Designing an antibody Fv against a Bacillaceae sulfurtransferase

The binder covers a largely helical surface of this sulfurtransferase that also takes in a short strand and nearby loops. Aromatic side chains lie there among small, polar and charged ones. Every structure and binding effect described here is predicted by computer rather than measured.

Target sequence: MFIYTVSAIGAGLLYMLYKRYVPVLGVPCREDFSDQLDSNDILLDIRDYNVASKNPINGSYSIPAAYLLRYMEEIPGKQVHIVASDRLEKNWAIRVLRKKGYRVIGYSLAGCGCQ

Starting Fv: VH: EVQLVESGGGLVQPGGSLRLSCAASGFSIRGYVMNWVRQAPGKGLEWVGEIMYVGYKDTTHYAESVKGRFTISRDDSKNSLYLQMNSLKTEDTAVYYCARRKPFGDESDNPEDLEDPWGQGTTVTVSS VL: DIVMTQTPLSLSVTPGQPASISCKSSQSLLNYNGRNALNWVLQKPGQSPQRLIYEASNRDSGVPDRFSGSGSGTDFTLKISRVEAEDVGVYYCMQWLLPPTFGQGTKLEIK

In silico complex, binder last:
């Protein structure tokens, strides 16, 4: 009985870590995004305020990841390319946006590139 | 020292208008999510609305109870937040507070960024 | 909207004794980085609200060590290890993951 309870808690924690860290499939990383976007595509900057204000991206629509659930309906299109600071931001954002009917055509990692 | 000072409250008839001000000092409001929160006499706190920080194009959002009647704005040069209240109702009677909220996920080590100060409040009474 | 439910709504405590306030949200307050979008706010009699705890468990500067926050997801607790006279007031939990909402408040009084 005790070992099954501990195992269930452990499995739950691993599942939450898995959802958080595992890459979302089918979205390519692109370092040179500004020249490849269609005029109807949205360049979505999801970086935190502190990061984005220090290195702003011209032509981007900015919604920090923490506010994406609250404000994604304001994005002026359904097809987006994401600019994120790290994999946690982009993985979470892709999952959230897809659930709400957005098509994520690519992402960029502003701090470290496509590794 | 971080401070917020609300002003502009008063007595107004139903259907009237008021404009509240919130003067900020000790920090720049452009870097924070600024909020209006109200408290009816003898009641709890109720969020009224917010204006997002710089880089989010001053997007505003409102509680359903005030949507279409209230407008939030800011003047970065005066470091001030405003609440324009139109078509006021008796249920809008409350003390109105402005409040700063740190962006979620901010990794800054600056101690001033860890506080969410509130102003002293300004009283709005809507009565016939 | 996320509904925030506090219990108890009123609490009368002998000085020096512990107090515990529960806050439950109608949905998870975890955001992308595992931090909870939940704050605790105290409004002392005749004063403006002041934040005590941010992100469920972090004390604001100047908040005494006797205050502690815990919990994650949907269940949160504020504890005062030894209640003092200056702790009287109304305690609110507040979420800001979605458009902000407050609990009903818990009035703390000294017996």
């Amino acid at each position: 009985m005790f070992i099954y309870t501990v195992s269930a808690i452990g499995a739950g924690l691993l599942y939450m870590l898995y959802k958080r860290y595992v890459p979302v499939l089918g979205v390519p990383c692109r370092e040179d995004f500004s020249d490849q976007l269609d005029s109807n595509d949205i360049l979505l900057d999801i970086r935190d305020y502190n990061v984005a204000s220090k290195n702003p991206i011209n032509g981007s629509y900015s919604i920090p990841a923490a506010y994406l659930l609250r404000y994604m309906e304001e994005i002026p299109g359904k097809q987006v390319h994401i600019v994120a600071s790290d994999r946690l931001e982009k993985n979470w954002a892709i999952r959230v946006l897809r659930k709400k009917g957005y098509r994520v055509i690519g992402y960029s990692l502003a701090g470290c590139g496509c590794q | 020292e971080v401070q917020l000072v609300e002003s502009g409250g008063g007595l107004v008839q139903p259907g009237g208008s008021l404009r509240l001000s919130c003067a900020a000092s000790g920090f720049s409001i452009r870097g924070y999510v600024m909020n209006w929160v109200r408290q009816a006499p003898g009641k709890g706190l109720e969020w009224v609305g917010e204006i997002m920080y710089v880089g989010y194009k001053d997007t505003t959002h409102y509680a359903e109870s005030v949507k279409g009647r209230f407008t939030i704005s800011r003047d970065d040069s005066k470091n001030s937040l405003y609440l324009q209240m139109n078509s006021l109702k008796t249920e809008d009677t409350a003390v109105y507070y402005c409040a700063r909220r740190k962006p979620f996920g901010d990794e800054s080590d600056n101690p001033e960024d860890l506080e969410d100060p509130w102003g002293q409040g300004t009283t709005v009474t809507v009565s016939s | 909207d996320i509904v925030m439910t506090q219990t108890p709504l009123s609490l009368s405590v002998t000085p020096g004794q512990p107090a515990s306030i529960s806050c439950k949200s109608s949905q998870s307050l975890l955001n992308y980085n595992g931090r909870n979008a939940l704050n605790w706010v105290l409004q002392k009699p005749g004063q403006s609200p002041q934040r005590l705890i941010y992100e469920a468990s972090n004390r604001d500067s100047g908040v005494p060590d006797r205050f502690s926050g815990s919990g994650s997801g949907t269940d949160f607790t504020l504890k005062i290890s030894r209640v003092e006279a200056e702790d009287v007031g109304v305690y609110y939990c507040m979420q800001w993951l979605l458009p902000p909402t407050f609990g009903q408040g818990t009035k703390l009084e000294i017996k």

Numbering runs sequentially along each chain. Binder residues are marked heavy or light, and all others belong to the target. Each step mutates the incumbent, the best design so far, and is compared with it. The start has no reliable pose, so its contacts are unknown.

Step 1. What do heavy Tyr56→Leu and heavy Lys57→Leu do in CDR-H2?

Result: Predicted binding is about the same, and the start remains the incumbent. Making this pair aliphatic leaves the pose unsettled.

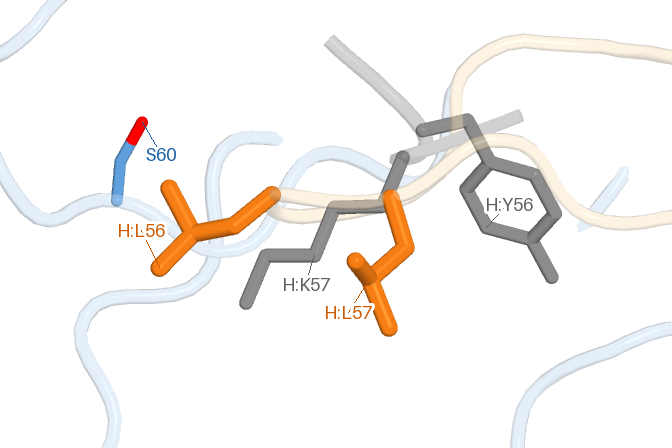
Heavy Tyr56→Leu and heavy Lys57→Leu near target Ser60, with the old binder overlaid on the new pose, old side chains gray, new ones orange and target residues blue. In every panel, a dashed line is a polar contact in that particular model; the discussion ignores those that don't recur across predictions.

Step 2. What about heavy Glu50→Leu and heavy Tyr53→Met in CDR-H2, with light Asn31→Val in CDR-L1?

Result: The set is predicted to diminish binding and is dropped. All three remove polar groups, but no dependable pose shows whether that matters.

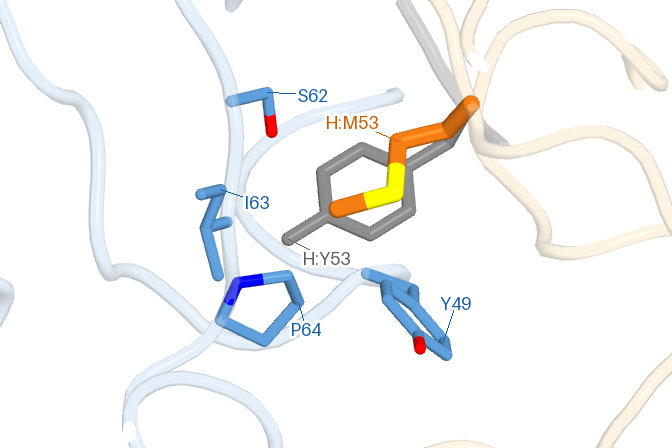
Heavy Tyr53→Met with target Tyr49, Ser62, Ile63 and Pro64, the old binder overlaid on the new pose.

Step 3. How do heavy Pro103→His in CDR-H3 and light Tyr32→Asp in CDR-L1 fare?

Result: They are computed to be unfavorable and are discarded. Losing proline's rigidity or tyrosine's ring could be responsible, though the pose remains uncertain.

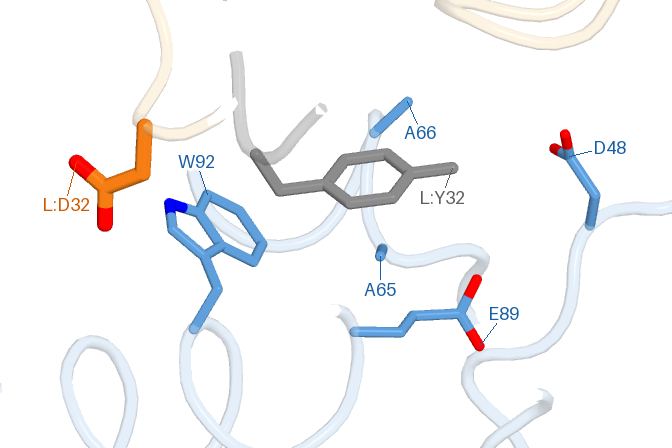
Light Tyr32→Asp with target Ala65, Ala66, Glu89 and Trp92.

Step 4. What happens when heavy Val54→Gly removes a CDR-H2 side chain?

Result: Predicted binding hardly moves, the placement is still unclear, and valine stays.

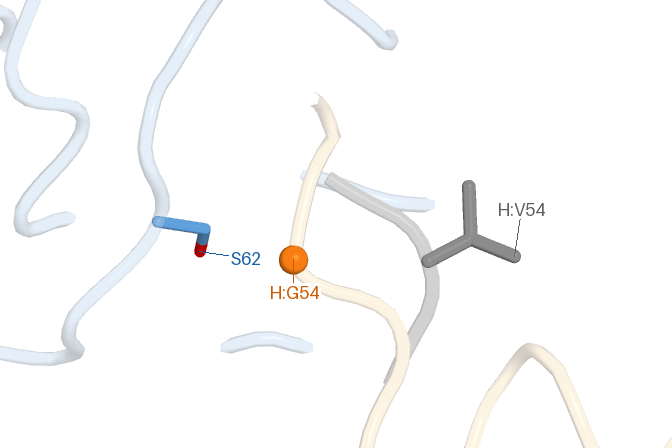
Heavy Val54→Gly near target Ser62, the old binder overlaid on the new pose.

Step 5. What does light Asn31→Phe do in CDR-L1?

Result: This mutation is predicted to boost binding and joins the incumbent. A defined pose emerges, with the phenylalanine against target Ala65, Ala66 and Trp92. Its ring probably covers this nonpolar patch better than a small polar amide can.

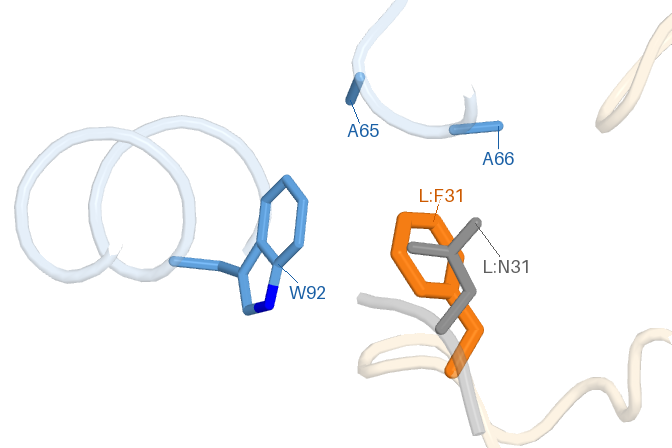
Light Asn31→Phe with target Ala65, Ala66 and Trp92.

Step 6. What follows from heavy Gly31→Ile in CDR-H1, heavy Tyr56→Lys in CDR-H2 and light Leu98→Gly in CDR-L3? The old glycine grazes target Tyr49. The tyrosine rests on Ser60 and Tyr61 and hydrogen-bonds to the Gly59 backbone, while the leucine's backbone bonds to Arg70.

Result: The trio is computed to be favorable and is carried forward. Heavy Ile31 brushes Tyr49 and Ser53, heavy Lys56 brushes Tyr61, and light Gly98 just reaches Arg70. These faint contacts do not explain the gain, and no single mutation can be credited.

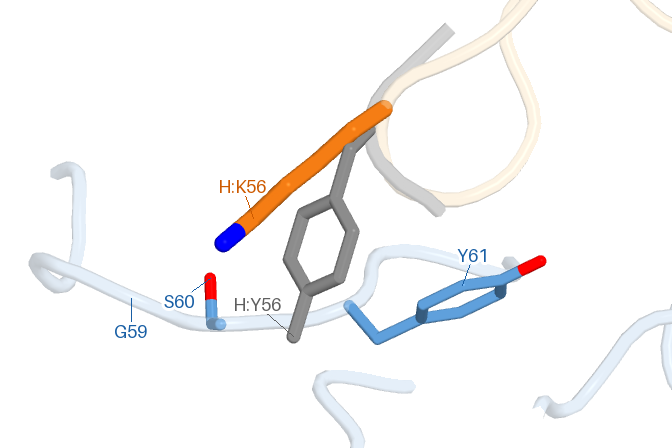
Heavy Tyr56→Lys with target Gly59, Ser60 and Tyr61.

Step 7. How does CDR-H2 respond to heavy Met52→Ile, heavy Tyr53→Ser and heavy Val54→Lys? The methionine lies against target Tyr49, Pro64, Tyr67 and Tyr71. The tyrosine's backbone hydrogen-bonds to Tyr49, and the valine meets Tyr61, Ile63 and Tyr71.

Result: Together they are predicted to diminish binding greatly, so the incumbent stands. No reliable pose survives. A charge among nonpolar groups, or the loss of methionine's flexible reach, may be the cause.

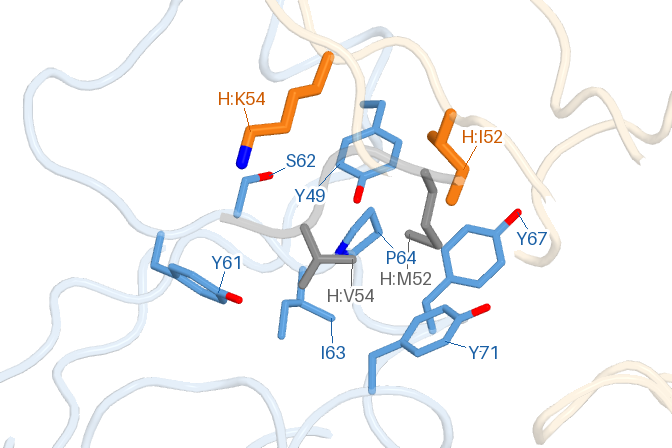
Heavy Met52→Ile and heavy Val54→Lys with target Tyr49, Tyr61, Ile63, Tyr67 and Tyr71.

Step 8. What comes of heavy Lys56→Tyr with light Gly98→Asp? The old residues skim target Tyr61 and Arg70, respectively.

Result: The pair is computed to be unfavorable and is set aside. The tyrosine lies along Ser62, Ile63 and Pro64, and the aspartate's backbone hydrogen-bonds to Arg70. Target Glu74 loses its salt bridge to heavy Lys57 and its contact with heavy Thr59, suggesting a shift of CDR-H2, though the cause of the decline is unclear.

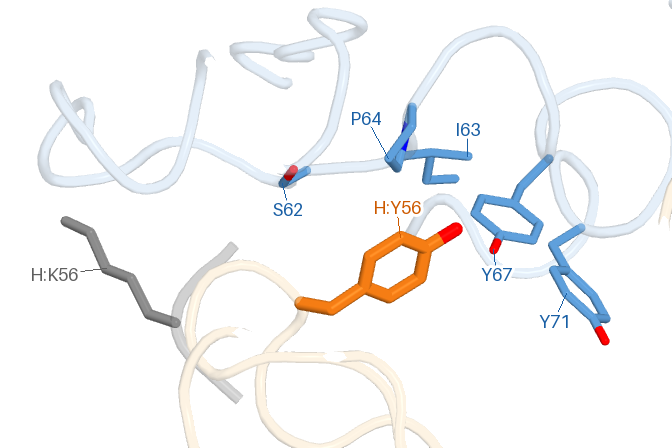
Heavy Lys56→Tyr with target Ser62, Ile63 and Pro64, the old binder overlaid on the new pose.

Step 9. What do heavy Ile31→Asp and heavy Val33→Ala in CDR-H1 do alongside heavy Arg101→Ile in CDR-H3? The old isoleucine grazes target Tyr49 and Ser53, and the valine sits against Tyr67. The arginine hydrogen-bonds to Tyr67 but lies near the similarly charged Arg70.

Result: The set is computed to be neutral and is not kept. Heavy Asp31 brushes Tyr49, heavy Ala33 still meets Tyr67, and heavy Ile101 only skims it. Reduced repulsion and a new hydrogen bond from heavy Asp113 to Asn50 may offset the lost bond.

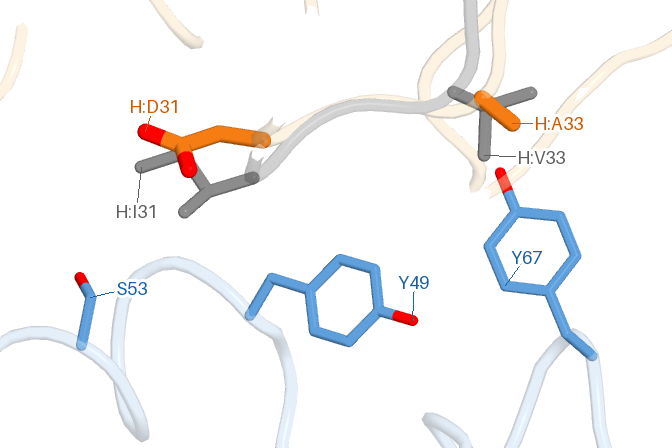
Heavy Val33→Ala and heavy Ile31→Asp with target Tyr49, Ser53 and Tyr67.

Step 10. How do heavy Val54→Phe, light Asn33→Glu in CDR-L1 and light Pro100→Trp in CDR-L3 fare? The valine contacts target Tyr61, Ile63 and Tyr71, while the asparagine just reaches Leu88 and the proline Arg70.

Result: They are predicted to diminish binding and are dropped. The phenylalanine adds contact with Glu74, which loses its salt bridge to heavy Lys57, and the tryptophan only grazes Arg70. The glutamate rests on Leu88 but approaches Asp86. Repulsion there, or bulk in CDR-H2, could account for the decline.

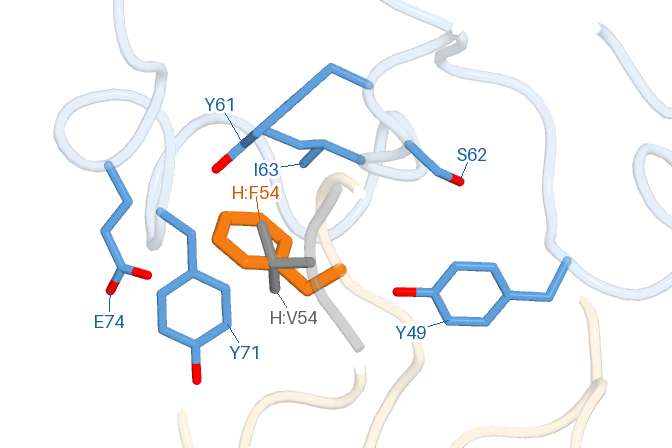
Heavy Val54→Phe with target Tyr61, Ile63, Tyr71 and Glu74.

Step 11. What about heavy Val54→Ile with heavy Asp106→Ser? The valine contacts target Tyr61, Ile63 and Tyr71, and the aspartate, in CDR-H3, hydrogen-bonds to Asn50.

Result: The pair is predicted to boost binding greatly, giving a new incumbent. The isoleucine rests on Tyr71, the serine brushes Asp48 and Asn50, and heavy Tyr53 settles against Ser62. Heavy Glu50 loses a hydrogen bond to Tyr71, and heavy Lys57 and heavy Thr59 release Glu74, so those links appear dispensable. Better seating of CDR-H2 or removal of a negative charge near Asp48 may help, but the two effects are not separated.

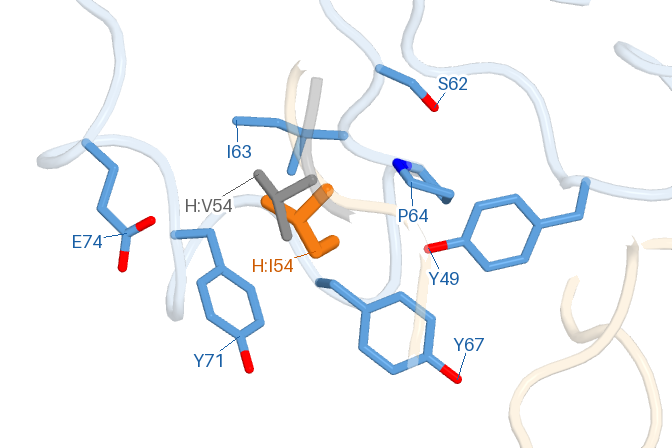
Heavy Val54→Ile with target Ser62, Ile63, Tyr67 and Tyr71.

Step 12. What happens in CDR-H3 with heavy Arg101→Glu and heavy Asp113→Glu? The arginine hydrogen-bonds to target Tyr67 near Arg70, and the aspartate bonds to Asn50.

Result: This combination is computed to be strongly unfavorable and is rejected. Yet heavy Glu101 forms a salt bridge with Arg70, and heavy Glu113 keeps the Asn50 bond. Losing the Tyr67 bond and the contact of heavy Tyr53 with Ser62 may outweigh the charge pairing.

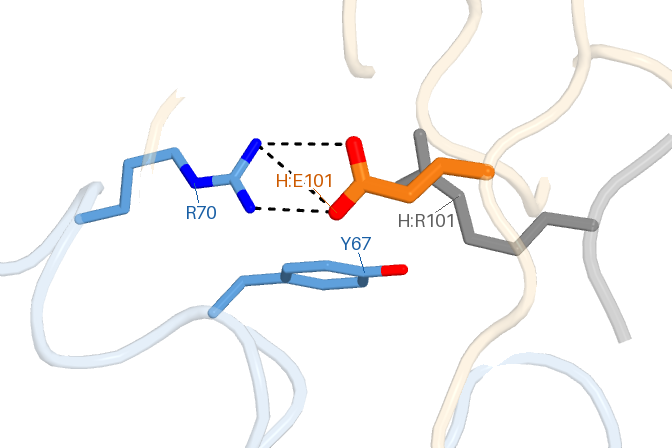
Heavy Arg101→Glu with target Tyr67 and Arg70.

Step 13. What does heavy Ile54→Phe do alone? The isoleucine leans on target Tyr71.

Result: It is predicted to diminish binding sharply, and isoleucine stays. The ring reaches Tyr61, Ile63, Tyr71 and Glu74. However, heavy Met52 leaves Tyr67, and heavy Tyr53 loses both its Ser62 contact and its backbone bond to Tyr49. The larger side chain seems to gain contacts by displacing its neighbors.

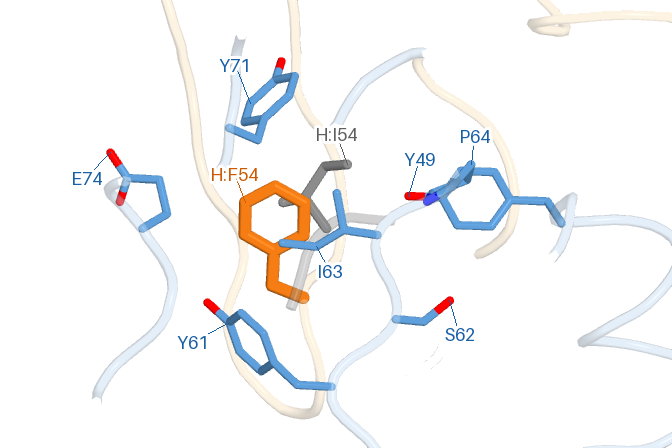
Heavy Ile54→Phe with target Tyr61, Ile63, Tyr71 and Glu74.

Step 14. What follows from heavy Ile54→Tyr, light Tyr32→Gln and, in CDR-L3, light Leu97→Tyr? The isoleucine meets target Tyr71, and the leucine skims Arg70. Light Tyr32 nestles against Ala65, Leu88, Glu89 and Trp92, hydrogen-bonding to Glu89.

Result: The set is computed to be highly unfavorable and is discarded. The pose becomes uncertain, plausibly because a ring crowds CDR-H2 while a well-seated one disappears from CDR-L1.

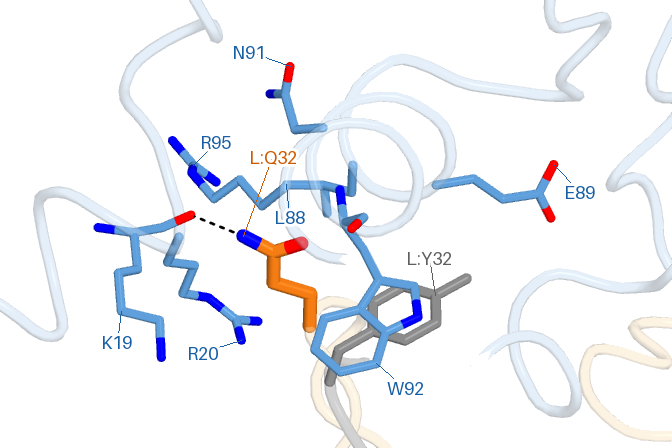
Light Tyr32→Gln with target Leu88, Glu89 and Trp92.

Step 15. How does light Gly34→Ser fare in CDR-L1? The glycine makes glancing contact with target Arg20.

Result: The mutation is predicted to diminish binding greatly, and the incumbent stands. The serine finds no lasting target contact, light Phe31 leaves Ala65, and heavy Gly55 loses its backbone bond to Ser62. Glycine may permit a loop shape that positions the wider interface.

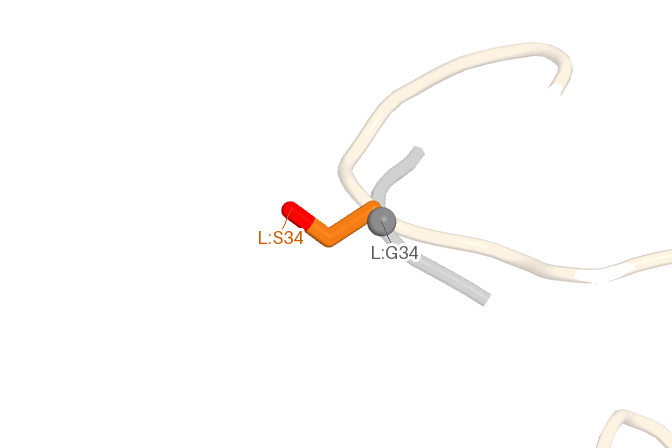
Light Gly34→Ser, with no target residue close enough to draw.

The best design overall comes from step 11. It carries heavy Gly31→Ile, Val54→Ile, Tyr56→Lys and Asp106→Ser, plus light Asn31→Phe and Leu98→Gly. It is predicted to bind far better than the start, with moderate confidence in the modelled interface.

Final Fv: VH: EVQLVESGGGLVQPGGSLRLSCAASGFSIRIYVMNWVRQAPGKGLEWVGEIMYIGKKDTTHYAESVKGRFTISRDDSKNSLYLQMNSLKTEDTAVYYCARRKPFGSESDNPEDLEDPWGQGTTVTVSS VL: DIVMTQTPLSLSVTPGQPASISCKSSQSLLFYNGRNALNWVLQKPGQSPQRLIYEASNRDSGVPDRFSGSGSGTDFTLKISRVEAEDVGVYYCMQWLGPPTFGQGTKLEIK

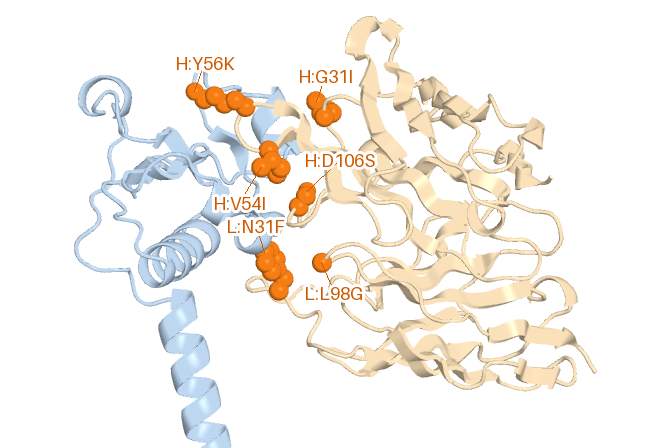
The final complex, with the target pale blue, the binder pale orange and side chains that differ from the start as orange spheres.

The predictions favor aromatic side chains at light 31 and 32, covering target Ala65 and Trp92, with the tyrosine bonding to Glu89. Against target Tyr49, Tyr67 and Tyr71, they favor moderately sized nonpolar residues such as heavy Val33, Met52 and Ile54. Backbone hydrogen bonds join heavy Tyr53 to Tyr49, heavy Gly55 to Ser62 and heavy Gly105 to Asp48.

The favored design also pairs acidic heavy Glu50 with Arg70, and bonds heavy Arg101 to Tyr67 and heavy Asp113 to Asn50. Heavy Pro103 and heavy Phe104 cover Asn50 and Ala66, while heavy 106 is small and uncharged. None of these is tested alone.

The predictions disfavor rings at heavy 54 and serine in place of light Gly34. Less certainly, they disfavor a charge at heavy 54 and removal of the ring at light 32. An added contact or salt bridge is not expected to help if it unseats its neighbors.